How does a small helical protein cover an oily patch whose rim carries both positive and negative charges? That is the problem posed by this MoaD/ThiS family protein from a Candidatus Bathyarchaeota archaeon, where hydrophobic strands lie beside charged loops. Every structure and binding outcome here is a computational prediction, and none comes from an experiment.

The target: MTLTVKFLGSFKHICGRNRVIIDVKKSITIKELILKIVDTFPSLKNALIDPELEDPRPNTLIIINGKEISVLEGLNTLLKDGDEVVFVPVLHGG

The starting binder, 80 residues in three helices: LNKVESRMEGYEIFREMVYNSPDSSGTKEEQWRPLLRGILAIQKEFLAEYEALKKKNRDVEQSIKDTKEIIAEIQKLLAQ

Predicted starting complex, target first:
């Protein structure tokens, strides 16, 4: 399964790229994808994930194929082959 | 560091993405408002969680301030 992940704003600057291709053997949730991204780009951990709530949603909007996860299944939204996932910071990096 | 300007920039980027999305369901206004209401509900949940952490002496004052500003901005957009 192949996913396209895009980073906007401060996330792009922190990880040094605006796009990555993620290959996984089976279908994963957006929560599982975020854990994989943080493992791949440790500099994004505290930018993507609020340490007090251990949740990415205070810090970022998460858009899957043009739809924000709040109108899908939230962090439990299942990803499919060819999905595009965009992370949009709600806080600008300094 | 201007965090208010950063939050407004993030929402404008998101609005542009929704506005430019090839969407076949309803008007752009009909697409945008449910997204805003969903985000607002989540922000209100996080505000309550931060307030509970504050009562347990966790240092979350900036998180509370930021969440309140996000809520206020979303409410302004929904009032239009």

Each step edits the parent sequence, meaning the best design so far, and is compared with it. Only edits that improve on it carry forward.

The first step is Phe46→Leu in the binder's second helix, where the ring lies against target Leu53, Asp55, Arg57 and Pro58. Computed binding drops sharply. No reliable pose emerges, perhaps because leucine cannot fill the space along this loop as a broad ring does.

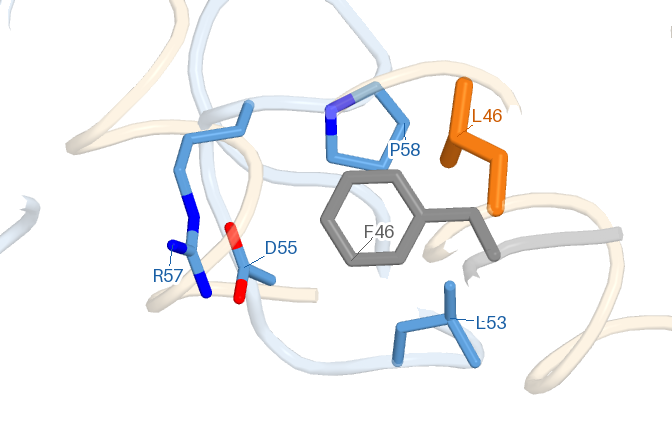
Phe46→Leu overlaid on the parent pose, with the old side chain gray, the new one orange and target Leu53, Asp55, Arg57 and Pro58 blue. Throughout, dashed lines are the polar contacts of just the one model drawn; the description keeps to bonds found in a majority of the models.

Phe14→Leu makes the same swap in the first helix, facing target Leu61, Ile63 and Glu68. It ranks better and becomes the parent sequence. Leucine keeps Ile63 and Glu68, while binder Arg7 gains hydrogen bonds to the backbone of target Arg57 and Pro58. The smaller side chain may let the helix settle differently.

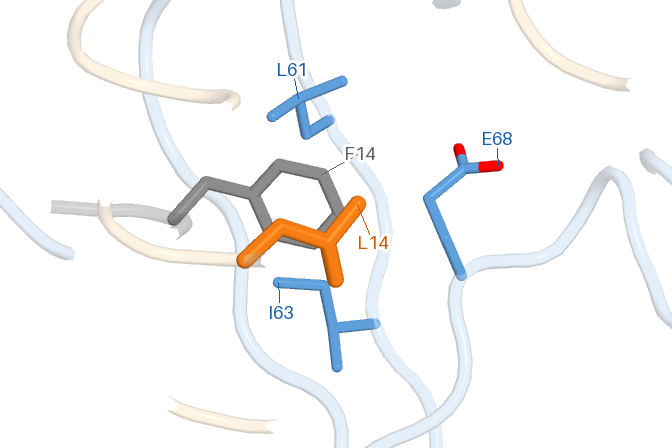
Phe14→Leu beside target Leu61, Ile63 and Glu68.

Leu1→Asp alters the binder's N-terminal residue, whose backbone hydrogen-bonds to target His92. The predicted effect is negative. Aspartate finds no lasting partner, the pose shifts, and binder Lys3 and Ser6 lose touch with target Leu91. The cost may lie in that wider rearrangement.

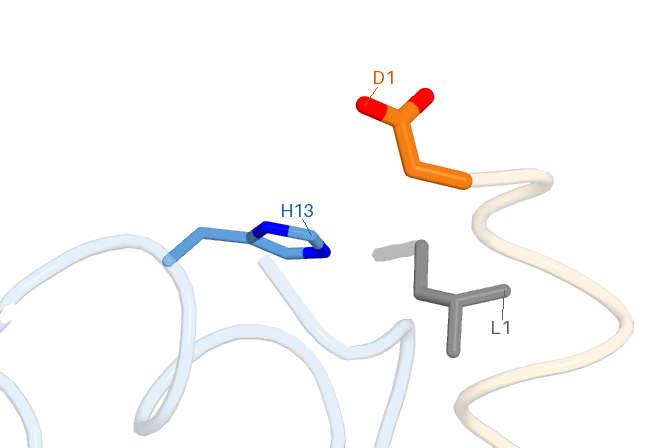
Leu1→Asp with target His13, the old binder overlaid on the new pose.

Phe46→Met puts a flexible chain in place of the ring, which now touches target Leu53, Arg57 and Pro58. The variant ranks lower. Methionine holds Arg57 and Pro58 but loses Leu53, and binder Tyr50 loses its hydrogen bond to target Asp50. A slender chain seems to cover too little of the loop.

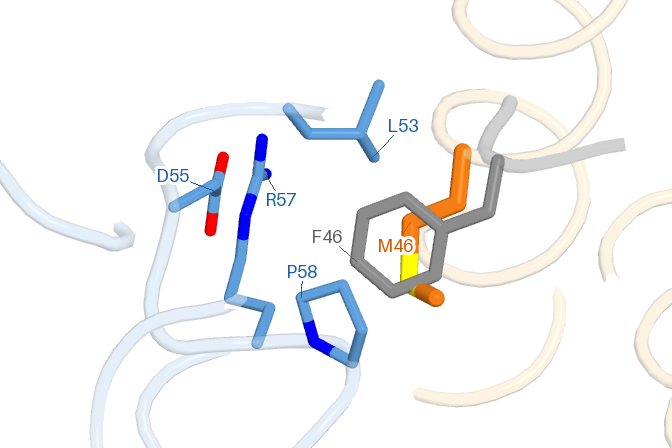
Phe46→Met against target Leu53, Asp55, Arg57 and Pro58.

The binder has its own Leu53, a loop residue resting on target Glu52. Leu53→Pro is predicted to destabilize the complex. That contact disappears, as does the hydrogen bond from binder Tyr50 to target Asp50, possibly because proline constrains the backbone just past the second helix.

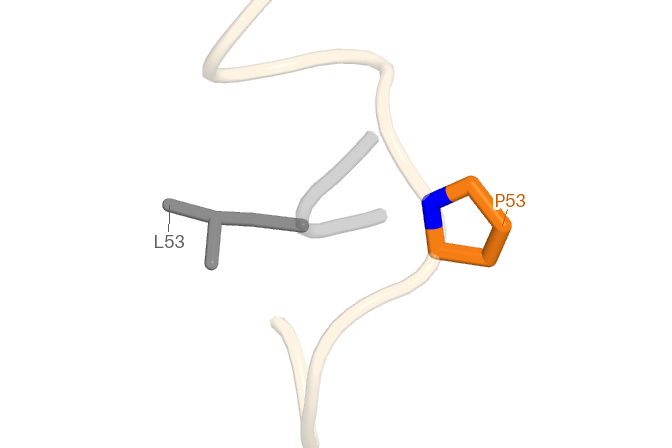
Binder Leu53→Pro, the old binder overlaid on the new pose.

Phe46→Ile + Tyr50→Arg replaces both rings that touch target Leu53, including the hydrogen-bond partner of target Asp50. The pair ranks far worse, and the binder cannot be placed with confidence. The other edits at 46 suggest that losing phenylalanine contributes, but arginine's share cannot be separated.

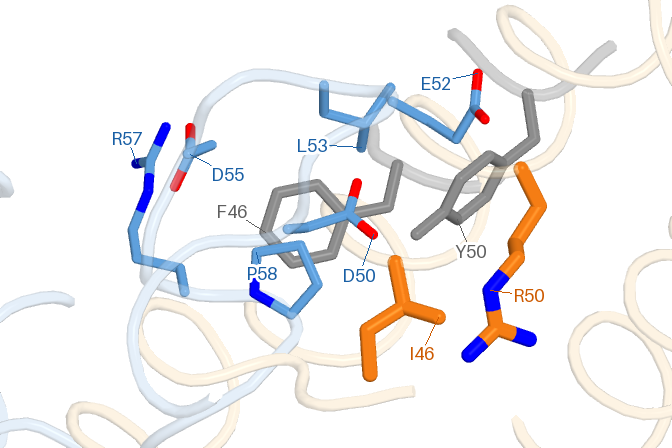
Phe46→Ile + Tyr50→Arg overlaid on the parent pose, near target Asp50, Glu52, Leu53 and Arg57.

Gly10→Phe + Arg58→Lys edits a first-helix glycine that grazes target Leu61 and Val88, and a third-helix arginine salt-bridged to target Glu52. Computed binding falls steeply, leaving no trustworthy pose. A bulky ring could crowd the target's strands, or the shorter lysine could pair less well; this step cannot say which.

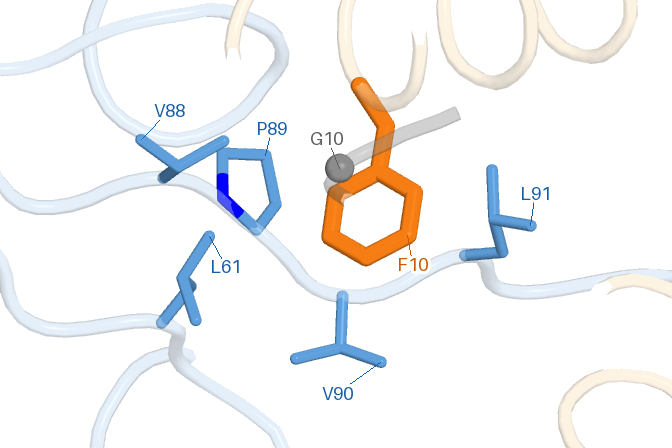
Gly10→Phe among target Leu61, Val88, Pro89, Val90 and Leu91.

Arg7→Val changes a first-helix residue that touches target Val90 and hydrogen-bonds to the backbone of Arg57 and Pro58. It ranks worse. Valine still touches Val90 and adds a backbone hydrogen bond there, which apparently does not repay the loss of arginine's long polar reach.

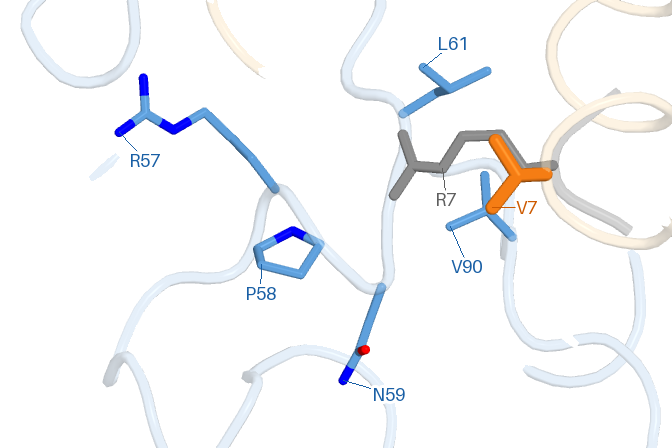
Arg7→Val with target Arg57, Pro58, Asn59, Leu61 and Val90.

Leu35→Thr + Glu49→Arg edits the second helix, where leucine rests on target Glu68 and Val71 and glutamate brushes target Leu53. The predicted effect is strongly positive, and both edits enter the parent sequence. Threonine makes only light contact, while arginine salt-bridges to target Asp55, lies against target Leu53 and hydrogen-bonds to its backbone. Matching the acidic loop is a plausible explanation, despite target Arg57 nearby, but neither edit is tested alone.

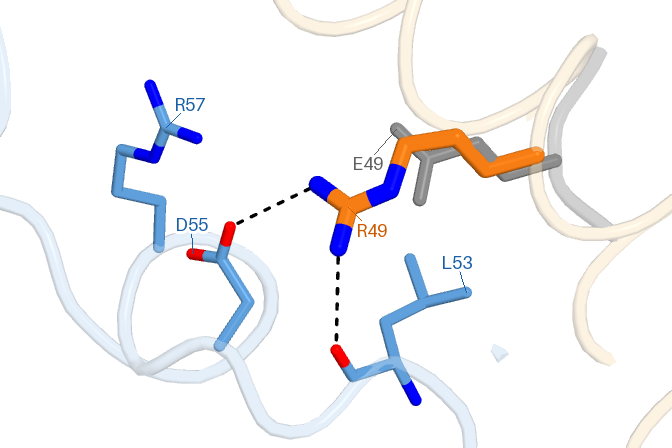
Glu49→Arg beside target Leu53, Asp55 and Arg57.

Phe46→Trp enlarges the ring lying on target Leu53, Arg57 and Pro58. This is predicted to destabilize the complex greatly. Tryptophan keeps the same partners, though binder Val60 loses target Glu52. The contacts hardly explain so large a drop; the bigger ring may fit poorly.

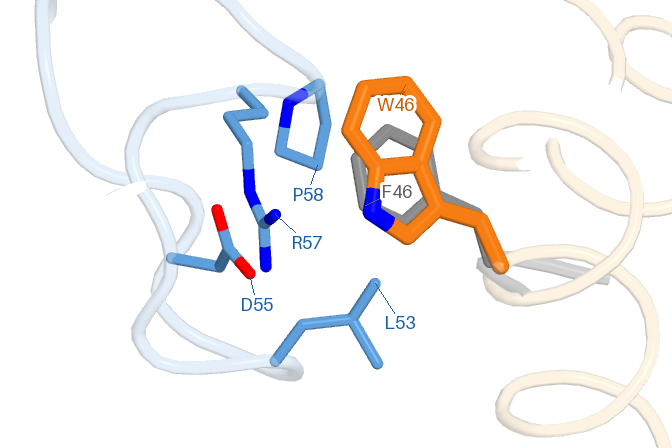
Phe46→Trp against target Leu53, Asp55, Arg57 and Pro58.

Ser63→Gln lengthens a third-helix residue with no consistent target contact. The ranking is about the same, so serine stays. Glutamine only skims target Asp50, probably too lightly to matter.

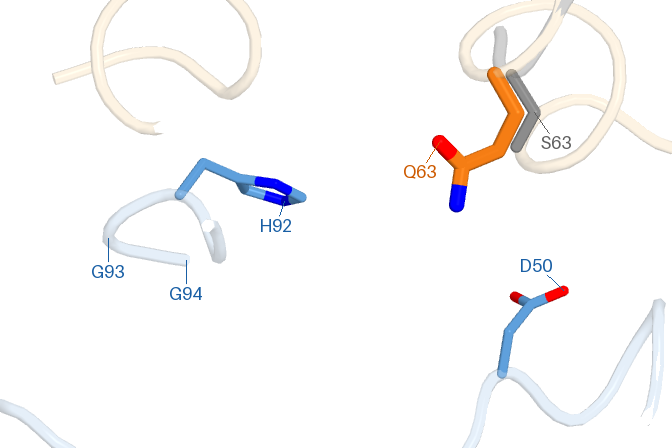
Ser63→Gln near target Asp50, His92, Gly93 and Gly94.

Tyr50→Phe removes the hydroxyl from a residue that hydrogen-bonds to target Asp50 and leans on target Leu53. Computed binding is essentially unchanged. The ring contact survives without the hydrogen bond, suggesting that the bond adds little.

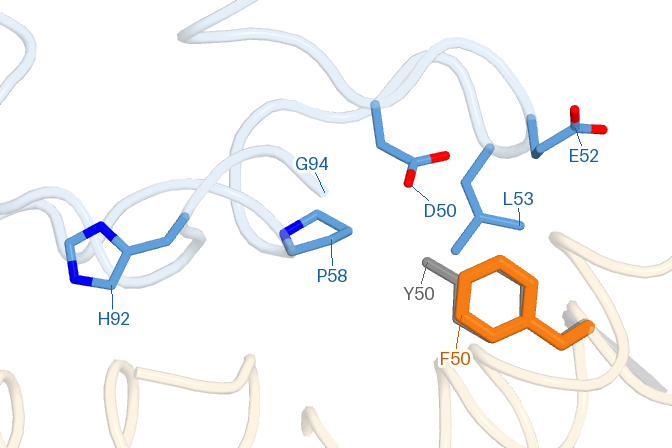
Tyr50→Phe with target Asp50, Glu52, Leu53 and Pro58.

Arg49→Lys shortens the side chain that engages target Asp55 and Leu53. It ranks about level, and arginine stays. Lysine still touches Leu53 but lacks the salt bridge and backbone hydrogen bond, so positive charge and packing may matter more than those particular bonds.

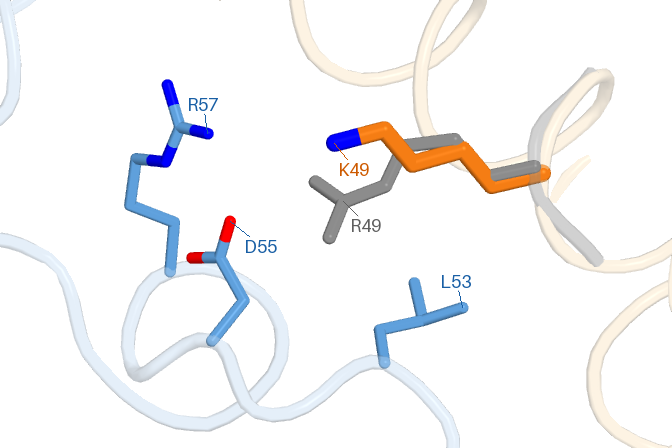
Arg49→Lys beside target Leu53, Asp55 and Arg57.

Ile42→Asp puts a charge in the second helix, where isoleucine lightly touches target Arg57 and Ser70. The edit is predicted to stabilize the complex and joins the parent sequence. Aspartate forms a salt bridge with Arg57, which presumably outweighs its closeness to the negative target Glu68.

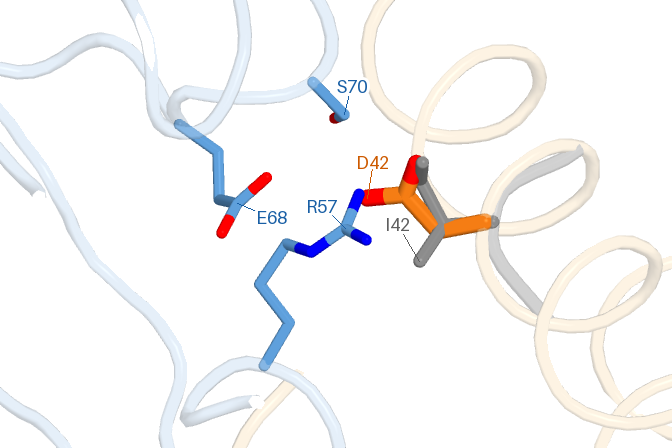
Ile42→Asp near target Arg57, Glu68 and Ser70.

Pro34→Ala edits a second-helix proline that just reaches target Val71. Computed binding goes up, and alanine is kept. Its own contact is equally faint, but binder Asp23 gains a salt bridge with target Lys67. Removing proline may relax the helix and reposition the preceding loop.

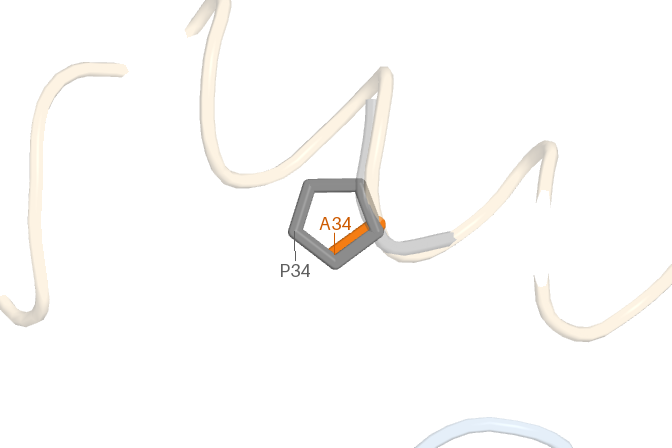
Pro34→Ala, with no target residue close enough to draw.

Leu1→Ile returns to the N-terminus, now in glancing contact with target His92. The predicted effect is neutral. Isoleucine brushes His92 and Gly93, and seems to be just as loosely engaged.

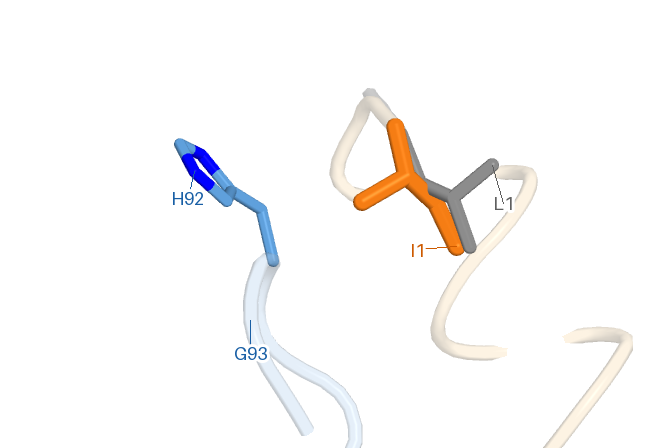
Leu1→Ile beside target His92 and Gly93.

Leu1→Phe puts a ring at that same position by target His92. The ranking hardly moves, so leucine remains. Phenylalanine grazes target Gly93 and binder Ser6 hydrogen-bonds to that glycine's backbone, but contacts with a probably mobile tail may be worth little.

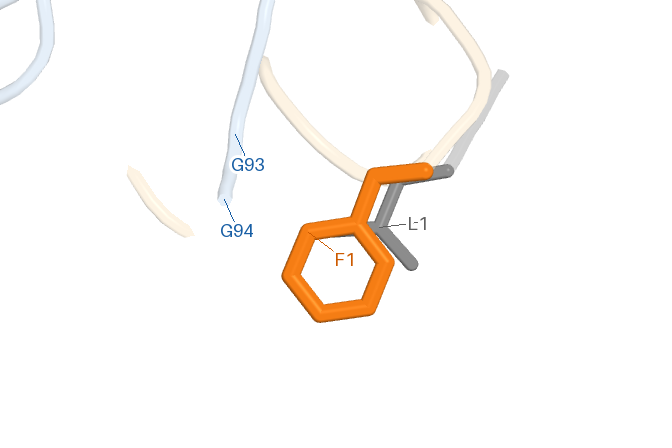
Leu1→Phe beside target Gly93 and Gly94.

The best design of the series carries Phe14→Leu + Pro34→Ala + Leu35→Thr + Ile42→Asp + Glu49→Arg. It ranks far higher than the start, and its interface is predicted with confidence.

Its sequence: LNKVESRMEGYEILREMVYNSPDSSGTKEEQWRATLRGILADQKEFLARYEALKKKNRDVEQSIKDTKEIIAEIQKLLAQ

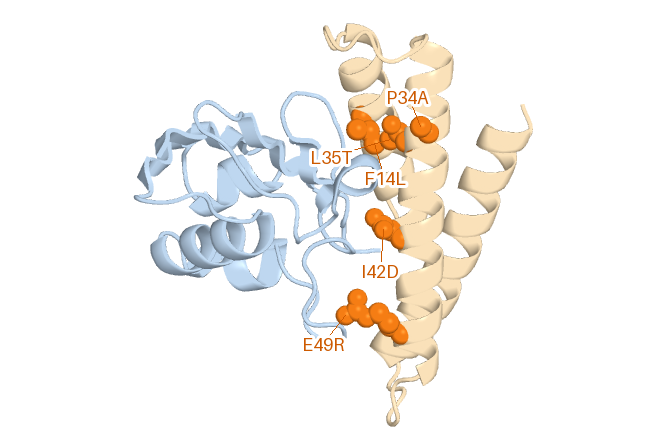
The final complex, with the target pale blue, the binder pale orange and side chains that differ from the start as orange spheres.

For this target, the predictions favor a binder that lays hydrophobic side chains on the strands and matches the charges around them. On the first helix, Tyr11, Ile13, Leu14 and Met17 cover target Leu61, Ile63, Val86 and Val88, with leucine preferred to phenylalanine at 14. Arginine at 7, which reaches the target's loop backbone, is preferred to valine.

On the second helix, position 46 is the most demanding of those tested: phenylalanine ranks above methionine and far above leucine or tryptophan. Aspartate is favored at 42, opposite target Arg57, and alanine over proline at 34. Arginine or lysine serves at 49, in the company of Thr35, and either tyrosine or phenylalanine serves at 50.

The predictions argue against proline at binder position 53 and aspartate at position 1, where the hydrophobic residues tried are interchangeable. They also suggest caution with bulk at Gly10, although that edit is seen only alongside another.